# Side-chain substitutions in a minibinder against an HTH asnC-type domain-containing protein

The site on this HTH asnC-type domain-containing protein poses a problem of mixed chemistry. Leucine, isoleucine and phenylalanine side chains lie beside arginines, asparagines and acidic residues, so a binder that covers the nonpolar surface must also accommodate polar neighbours. An 88-residue minibinder meets this site with two helices. All structures here are computed, and every verdict on binding comes from a prediction of the interface, not from measurement.

Target sequence: MSISSLDDTDRELIGLLRDNARLSIVTLAKKLRVARATVQNRIAKLERDGVIVGYTVRLRPNVDSQRIRAITCIAVEGNRATEIRRRLTGHPNVVALHTTNGRWDLVAELRTDTLEAFDTVLNELRLIDGIANTETSILLSTYKL

Starting binder: GKEEEIAYARSALEEAARRLEELMRRLEAGEEVDEEEMRAAAKAFLAASRYRHALIQKYDIPESRAWIAIRKREFKRAYREFLRALRQ

Folding the sequences together gives this model.
Amino acid sequence: MSISSLDDTDRELIGLLRDNARLSIVTLAKKLRVARATVQNRIAKLERDGVIVGYTVRLRPNVDSQRIRAITCIAVEGNRATEIRRRLTGHPNVVALHTTNGRWDLVAELRTDTLEAFDTVLNELRLIDGIANTETSILLSTYKL
Amino acid sequence: GKEEEIAYARSALEEAARRLEELMRRLEAGEEVDEEEMRAAAKAFLAASRYRHALIQKYDIPESRAWIAIRKREFKRAYREFLRALRQ
């Protein structure tokens, strides 16, 4: 495997795919000003090398069953972060989880289908032994994904 | 008393949730929704959530556990229905 060396064409290709992965090879080739075969080979290489790990879909909020989104910052007592991280990783409504370097130990992205379910998740978090404090911000309007 | 406080907290949370849900549905429908009103509704919901949780902790009431168990059963049912749909 070659050392990771994405050229300008690869970076522009990835950018186009981020915006719309359904663009045809013809359209991609035209935008990148390269041959269609070049686009096909570059995509295949990016996938083979694990630079592109997969594709997904985004749904409208009224179709997406997990339309309630929030960020919860979590302070953990003592040196309990690894234990708490493992428990949160297994929670179906925790769709992203990060450690941080400030006054918070963990940051979780939560998603639920209703506010009632969301309150249940918050209560479950508050009941976890070892969590000292939480601060939650519900994502209301989104201007950039 | 205790029972009246818990009933009030539950009612407050339900009302705050209804109000926030209404505003969110309007926004999702493309209606113009005042950002300060949205922020206030979200803060009210989160405050009601913390208040109810604090009261449950203060009085050590098992009601939250029964509510959680009911929600888990509903999730399991939805998941099984999803799996059946995939097999078709």

Substitutions always refer to the binder. Each trial is compared with the parent sequence, meaning the best design up to that point.

## 1. M24Q/F45M

Binder M24, in helix 1, rests against target I68, while F45, in helix 2, contacts target L115, F118 and I138. The M24Q/F45M variant is predicted to be less able to bind the target and is dropped. Q24 hydrogen-bonds to target R67, and M45 reaches only target L115. Lost nonpolar contact is a likely cause, though either substitution could be responsible.

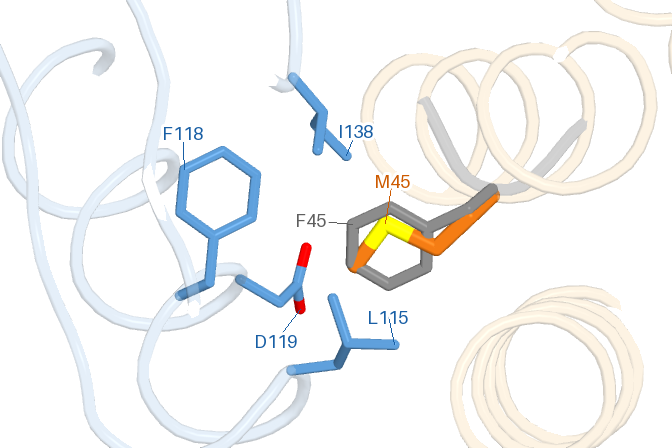
F45M beside target L115, F118, D119 and I138, with the old side chain gray, the new one orange and target residues blue. In every panel, a dashed line is a polar contact in that particular model; only those that persist from model to model count as bonds in the text.

## 2. H53F/K58Y

In helix 2, H53 hydrogen-bonds to target N123 and lies against R126 and L127; binder K58 has no lasting target contact. With H53F/K58Y included, the binder is expected to outbind the parent sequence, and both substitutions carry forward. F53 covers the same residues without the hydrogen bond, and binder R50 adds a hydrogen bond to target T134. Y58 remains unengaged, so a nonpolar ring beside target L127 is a plausible explanation, although H53F is not tested alone.

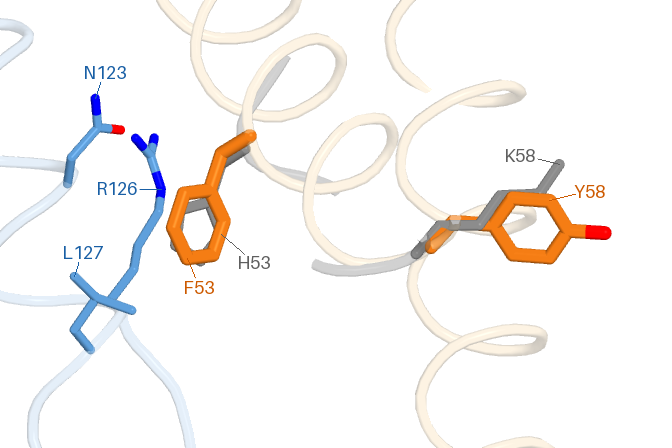
H53F/K58Y with target N123, R126 and L127.

## 3. L27K/P62K

L27, in helix 1, only grazes target L140 and S141, and binder loop residue P62 makes no persistent contact. For L27K/P62K, the predicted outcome is a gain of affinity, and the pair joins the parent sequence. K27 lies against target S141 and hydrogen-bonds to it, while K62 finds no partner. A long, polar-tipped side chain may suit this target loop, but a contribution from P62K cannot be excluded.

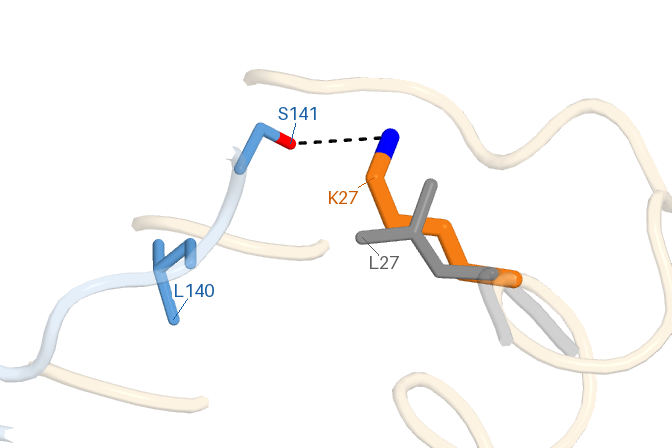
L27K with target L140 and S141.

## 4. L46F/F53Y

In helix 2, L46 sits on target strand residues T136 and I138, and F53 on target N123, R126 and L127. Per the model, L46F/F53Y probably lowers affinity sharply, so neither is kept. F46 additionally reaches target F118 and L122, but Y53 leaves target N123, and binder K27 exchanges target S141 for Y143. The added bulk or the new hydroxyl may disturb how the helices seat.

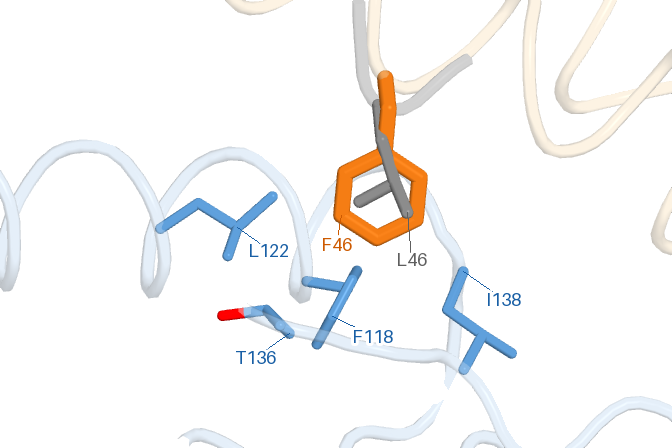
L46F with target F118, L122, T136 and I138.

## 5. A17W/E35V

A17, in helix 1, touches target L115, and E35, in helix 2, hydrogen-bonds to target Y143. Incorporating A17W/E35V is predicted to reduce affinity greatly, and the parent sequence stands. The binder adopts a different pose in which neither new residue holds a target contact. Tryptophan may be too bulky for the original arrangement, and valine cannot supply the hydrogen bond; these effects are not separated.

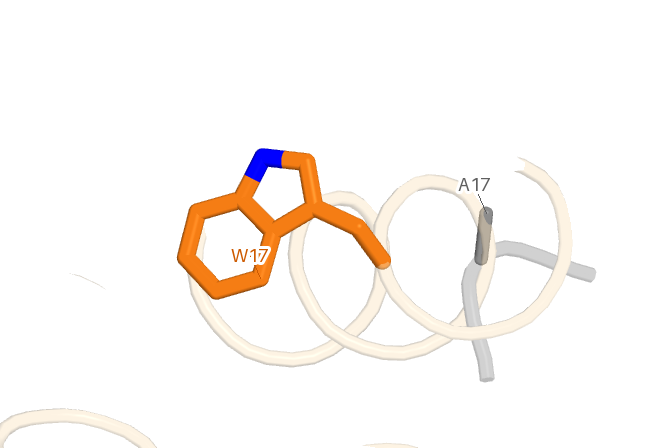
A17W, with the old binder laid onto the new pose and no target residue close enough to draw.

## 6. S49H

S49, in helix 2, hydrogen-bonds to target D119 and R126. The S49H variant is modelled as less able to bind and is set aside. H49 preserves both bonds and adds packing against target L122, N123 and R126, but binder R50 loses its hydrogen bonding to target T134. The larger side chain may hold its neighbour away from the target strand.

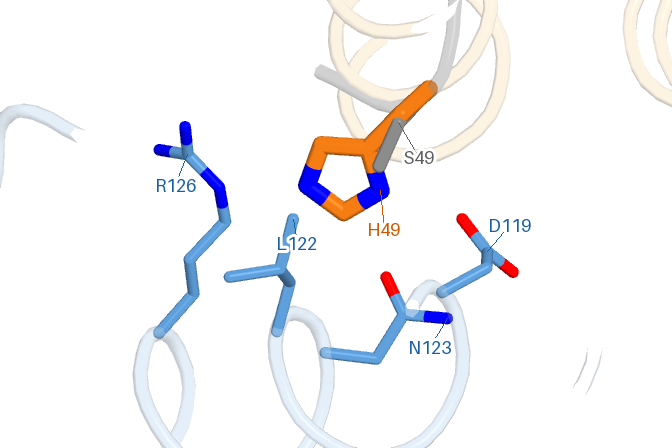
S49H with target D119, L122, N123 and R126.

## 7. S49H/E63M

S49 bridges target D119 and R126, whereas binder loop residue E63 has no stable target partner. As long as S49H/E63M is included, the binder is expected to underperform the parent sequence, which is retained. H49 keeps its bond to target D119 but not R126, and M63 stays unengaged. Binder R50 again loses target T134, supporting the idea that histidine displaces its neighbour.

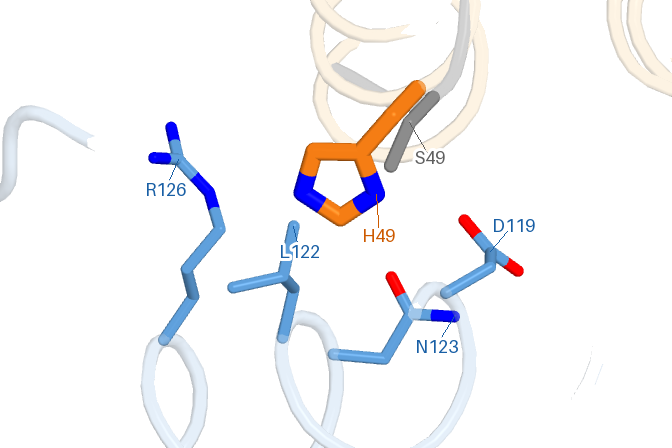
S49H in the paired variant, with target D119, L122, N123 and R126.

## 8. E21S

E21, in helix 1, forms a salt bridge with target R67. For E21S, the predicted outcome is essentially no change in affinity, and the substitution is not adopted. S21 merely brushes target L115. The salt bridge appears to contribute little, as is common where water competes for charged groups.

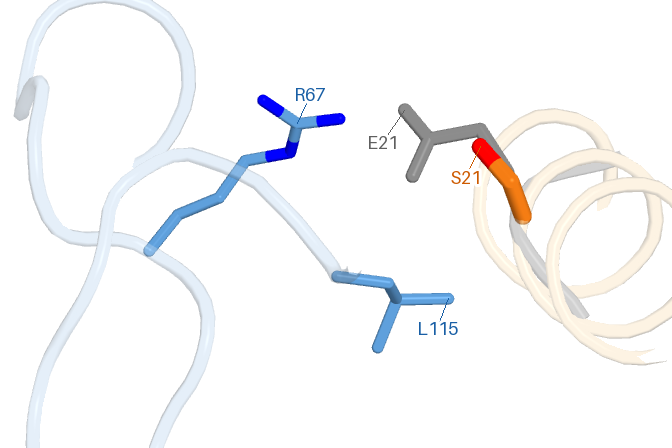
E21S with target R67 and L115.

## 9. E21N/E28A

Helix 1 glutamates E21 and E28 both pair with target R67. Per the model, E21N/E28A probably does not alter affinity appreciably, so the parent sequence remains. N21 lies against target L115, and A28 touches target N62 and hydrogen-bonds to it through the binder backbone. Either the salt bridges matter little or the new contacts offset their loss.

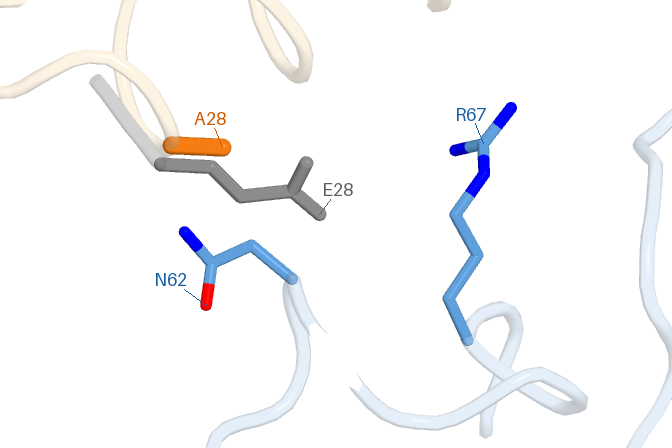
E28A with target N62 and R67.

## 10. A17M/K27H

A17 contacts target L115, and K27 both rests on and hydrogen-bonds to target S141. Incorporating A17M/K27H is predicted to leave affinity about the same, and neither carries forward. M17 extends across target L115, E116 and D119, while H27 retains the hydrogen bond. Position 17 seems to have room for a flexible side chain, without evident benefit in this pairing.

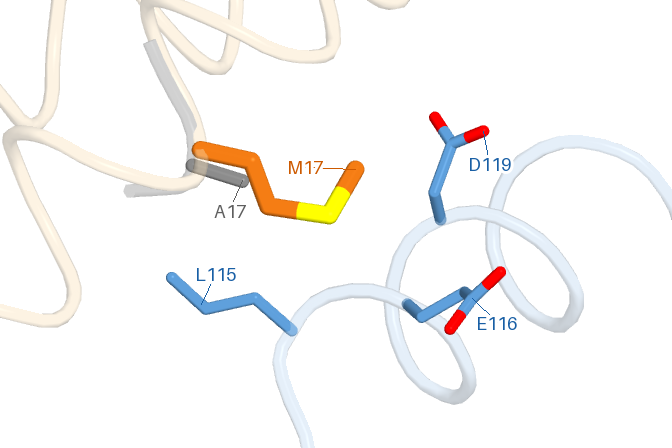
A17M with target L115, E116 and D119.

## 11. L20F/F45D

L20, in helix 1, and F45 converge on target L115, with F45 also meeting target F118 and I138. The L20F/F45D variant is predicted to be far less able to bind and is discarded. No reliable pose emerges, so new contacts cannot be assigned. Placing a carboxylate against nonpolar side chains is probably costly, although this trial does not separate that from L20F.

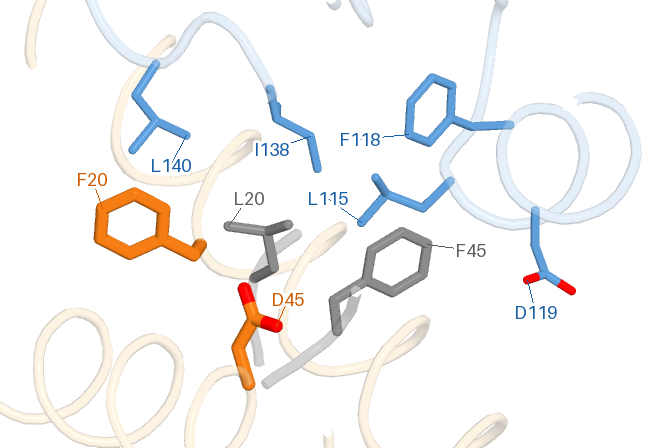
L20F/F45D laid onto the earlier design's pose, with target L115, F118, D119, I138 and L140.

## 12. F45I/S49E

F45 occupies the target's L115, F118 and I138 patch, and binder S49 links target D119 and R126. With F45I/S49E included, the binder is expected to fall far short of the parent sequence, which stays. I45 scarcely reaches target L115. E49 gains a salt bridge to target R126 but sits near the negative charge of target D119. Both lost aromatic packing and charge repulsion may contribute.

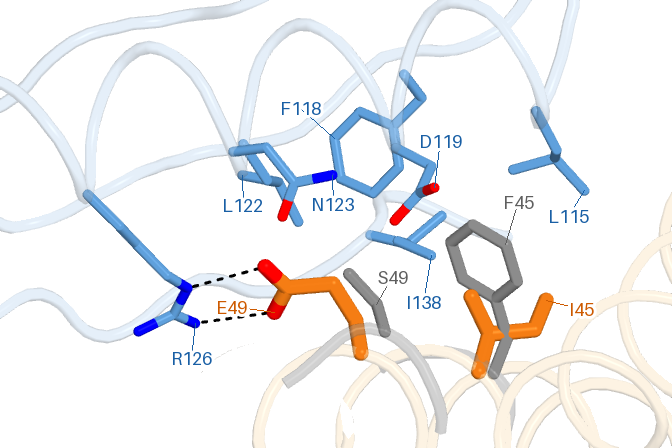
F45I/S49E with target L115, F118, D119, L122, N123, R126 and I138.

## 13. L20R/Q57N

L20 leans on target L115, and Q57, in helix 2, makes glancing contact with target L127. For L20R/Q57N, the predicted outcome is a large loss of affinity, and the pair is rejected. The binder cannot be placed with confidence. A charge introduced beside the nonpolar patch is the likelier cause, though Q57N is not tested separately.

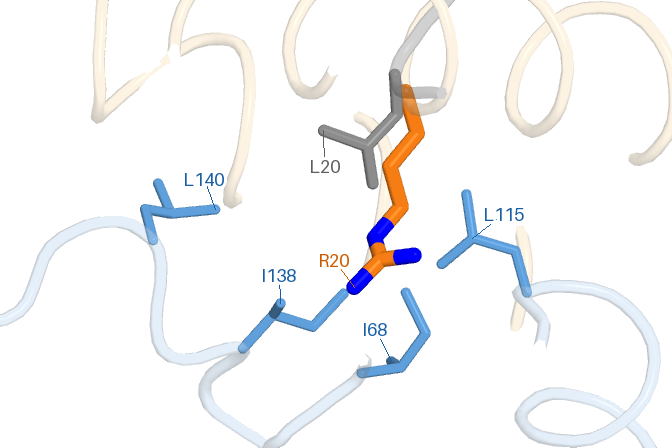
L20R laid onto the earlier design's pose, with target I68, L115, I138 and L140.

## 14. F53N

F53 spans target N123, R126 and L127. Per the model, F53N probably lowers affinity, so phenylalanine stays. N53 hydrogen-bonds to target N123 and still touches R126, but no longer reaches L127. This suggests that nonpolar coverage of the target helix is worth more here than the hydrogen bond.

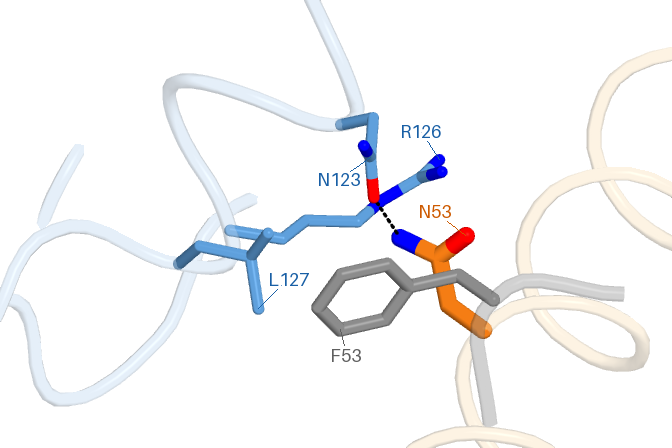
F53N with target N123, R126 and L127.

## 15. L20F/L46F

L20 contacts target L115, and L46 contacts target T136 and I138. Incorporating L20F/L46F is predicted to reduce affinity, and both leucines are retained. F20 adds target I138 and L140, and F46 adds target F118 and L122. However, binder K27 stops packing against target S141, and binder E35 loses its bond to target Y143. The larger rings may gain central contacts at the expense of fit at the edge.

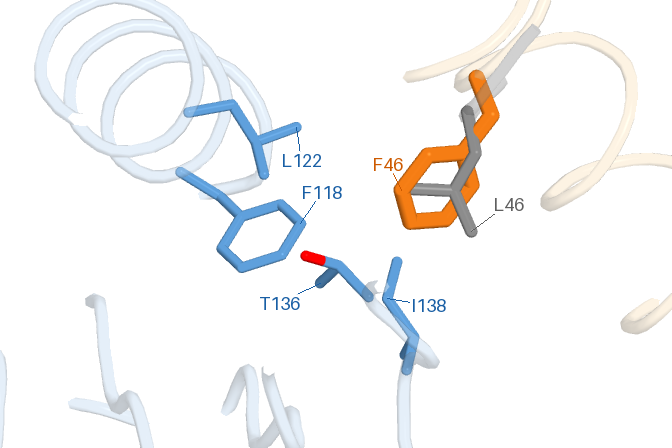
L46F, from the L20F/L46F variant, with target F118, L122, T136 and I138.

## 16. F45D

The F45 ring lies among target L115, F118 and I138. The F45D variant is computed to be far less able to bind and is not kept. It yields no dependable pose. This substitution alone thus suffices for a loss like that in trial 11, probably because it removes the ring and puts a charge against a hydrophobic surface.

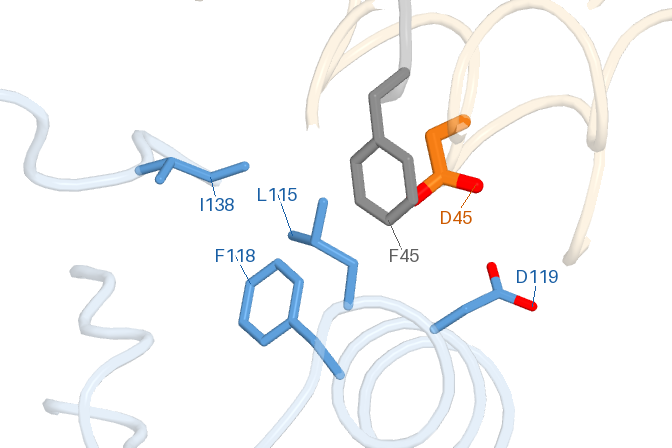
F45D laid onto the earlier design's pose, with target L115, F118, D119 and I138.

## 17. I61G

I61 lies in a binder loop and has no sustained target contact. With I61G included, the binder is expected to outbind the parent sequence, and the substitution is adopted. G61 is likewise unengaged. Elsewhere, binder L20 gains target L140, E21 trades its salt bridge for packing and a backbone hydrogen bond at target L115, and K27 loses its bond to target S141. Glycine may let the helices settle differently, but the contacts do not clearly explain the gain.

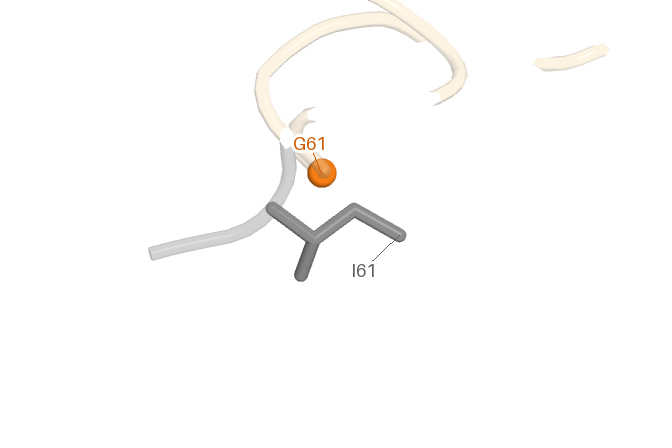
I61G, with no target residue close enough to draw.

## 18. A17I

The methyl group of A17 touches target L115. For A17I, the predicted outcome is little or no change in affinity, and alanine stays. I17 also reaches target E116, and binder K27 regains its bond to target S141. Meanwhile, binder L20 loses target L140, and E21 approaches the like charge of target E116. These shifts may roughly cancel.

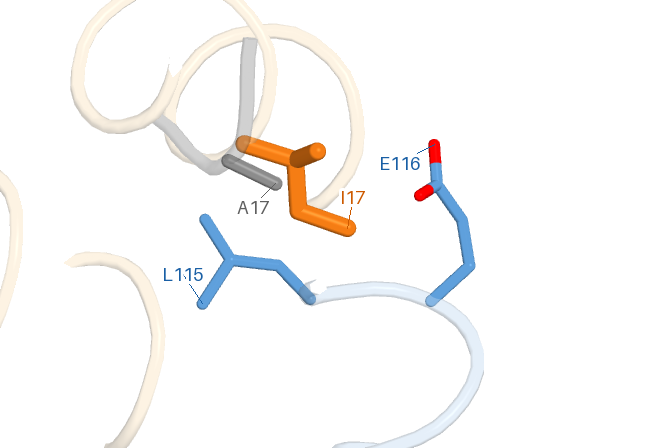
A17I with target L115 and E116.

## The final design and the preferences of the site

The best design comes from trial 17 and carries L27K/H53F/K58Y/I61G/P62K. It is predicted to bind far better than the starting binder, with a confidently modelled interface.

Final binder: GKEEEIAYARSALEEAARRLEELMRRKEAGEEVDEEEMRAAAKAFLAASRYRFALIQYYDGKESRAWIAIRKREFKRAYREFLRALRQ

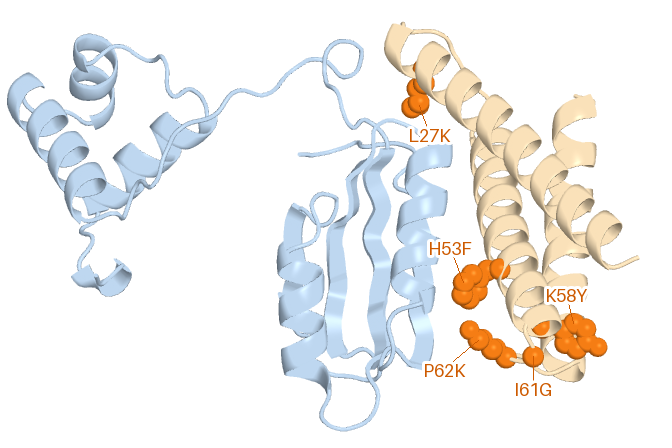
The whole final complex, with the target pale blue, the binder pale orange and side chains that differ from the start as orange spheres.

The predictions favor a nonpolar centre of well-matched size. Binder F45 covers target L115, F118 and I138, flanked by L20 and L46, while binder M38 and A42 rest on target L140. Every variant that replaces F45 fares worse. Along helix 2, the preferred residues are a small hydrogen-bonding serine at 49, between target D119 and R126, and phenylalanine at 53, reaching target L127.

At the edge, the favored design has a polar side chain at binder position 27 beside target S141, and glutamate at 35 bonded to target S141 and Y143. The salt bridges to target R67 appear replaceable, and binder position 17 tolerates alanine, isoleucine or methionine. Away from the interface, glycine is favored over isoleucine at binder position 61.

The predictions argue against aspartate at binder position 45 and histidine at 49. On the less direct evidence of paired substitutions, they also discourage arginine at 20, glutamate at 49, tryptophan at 17, and phenylalanine at 20 or 46. Additional contacts alone do not ensure better predicted binding; this site appears to want side chains that cover its nonpolar surface without dislodging the polar contacts around it.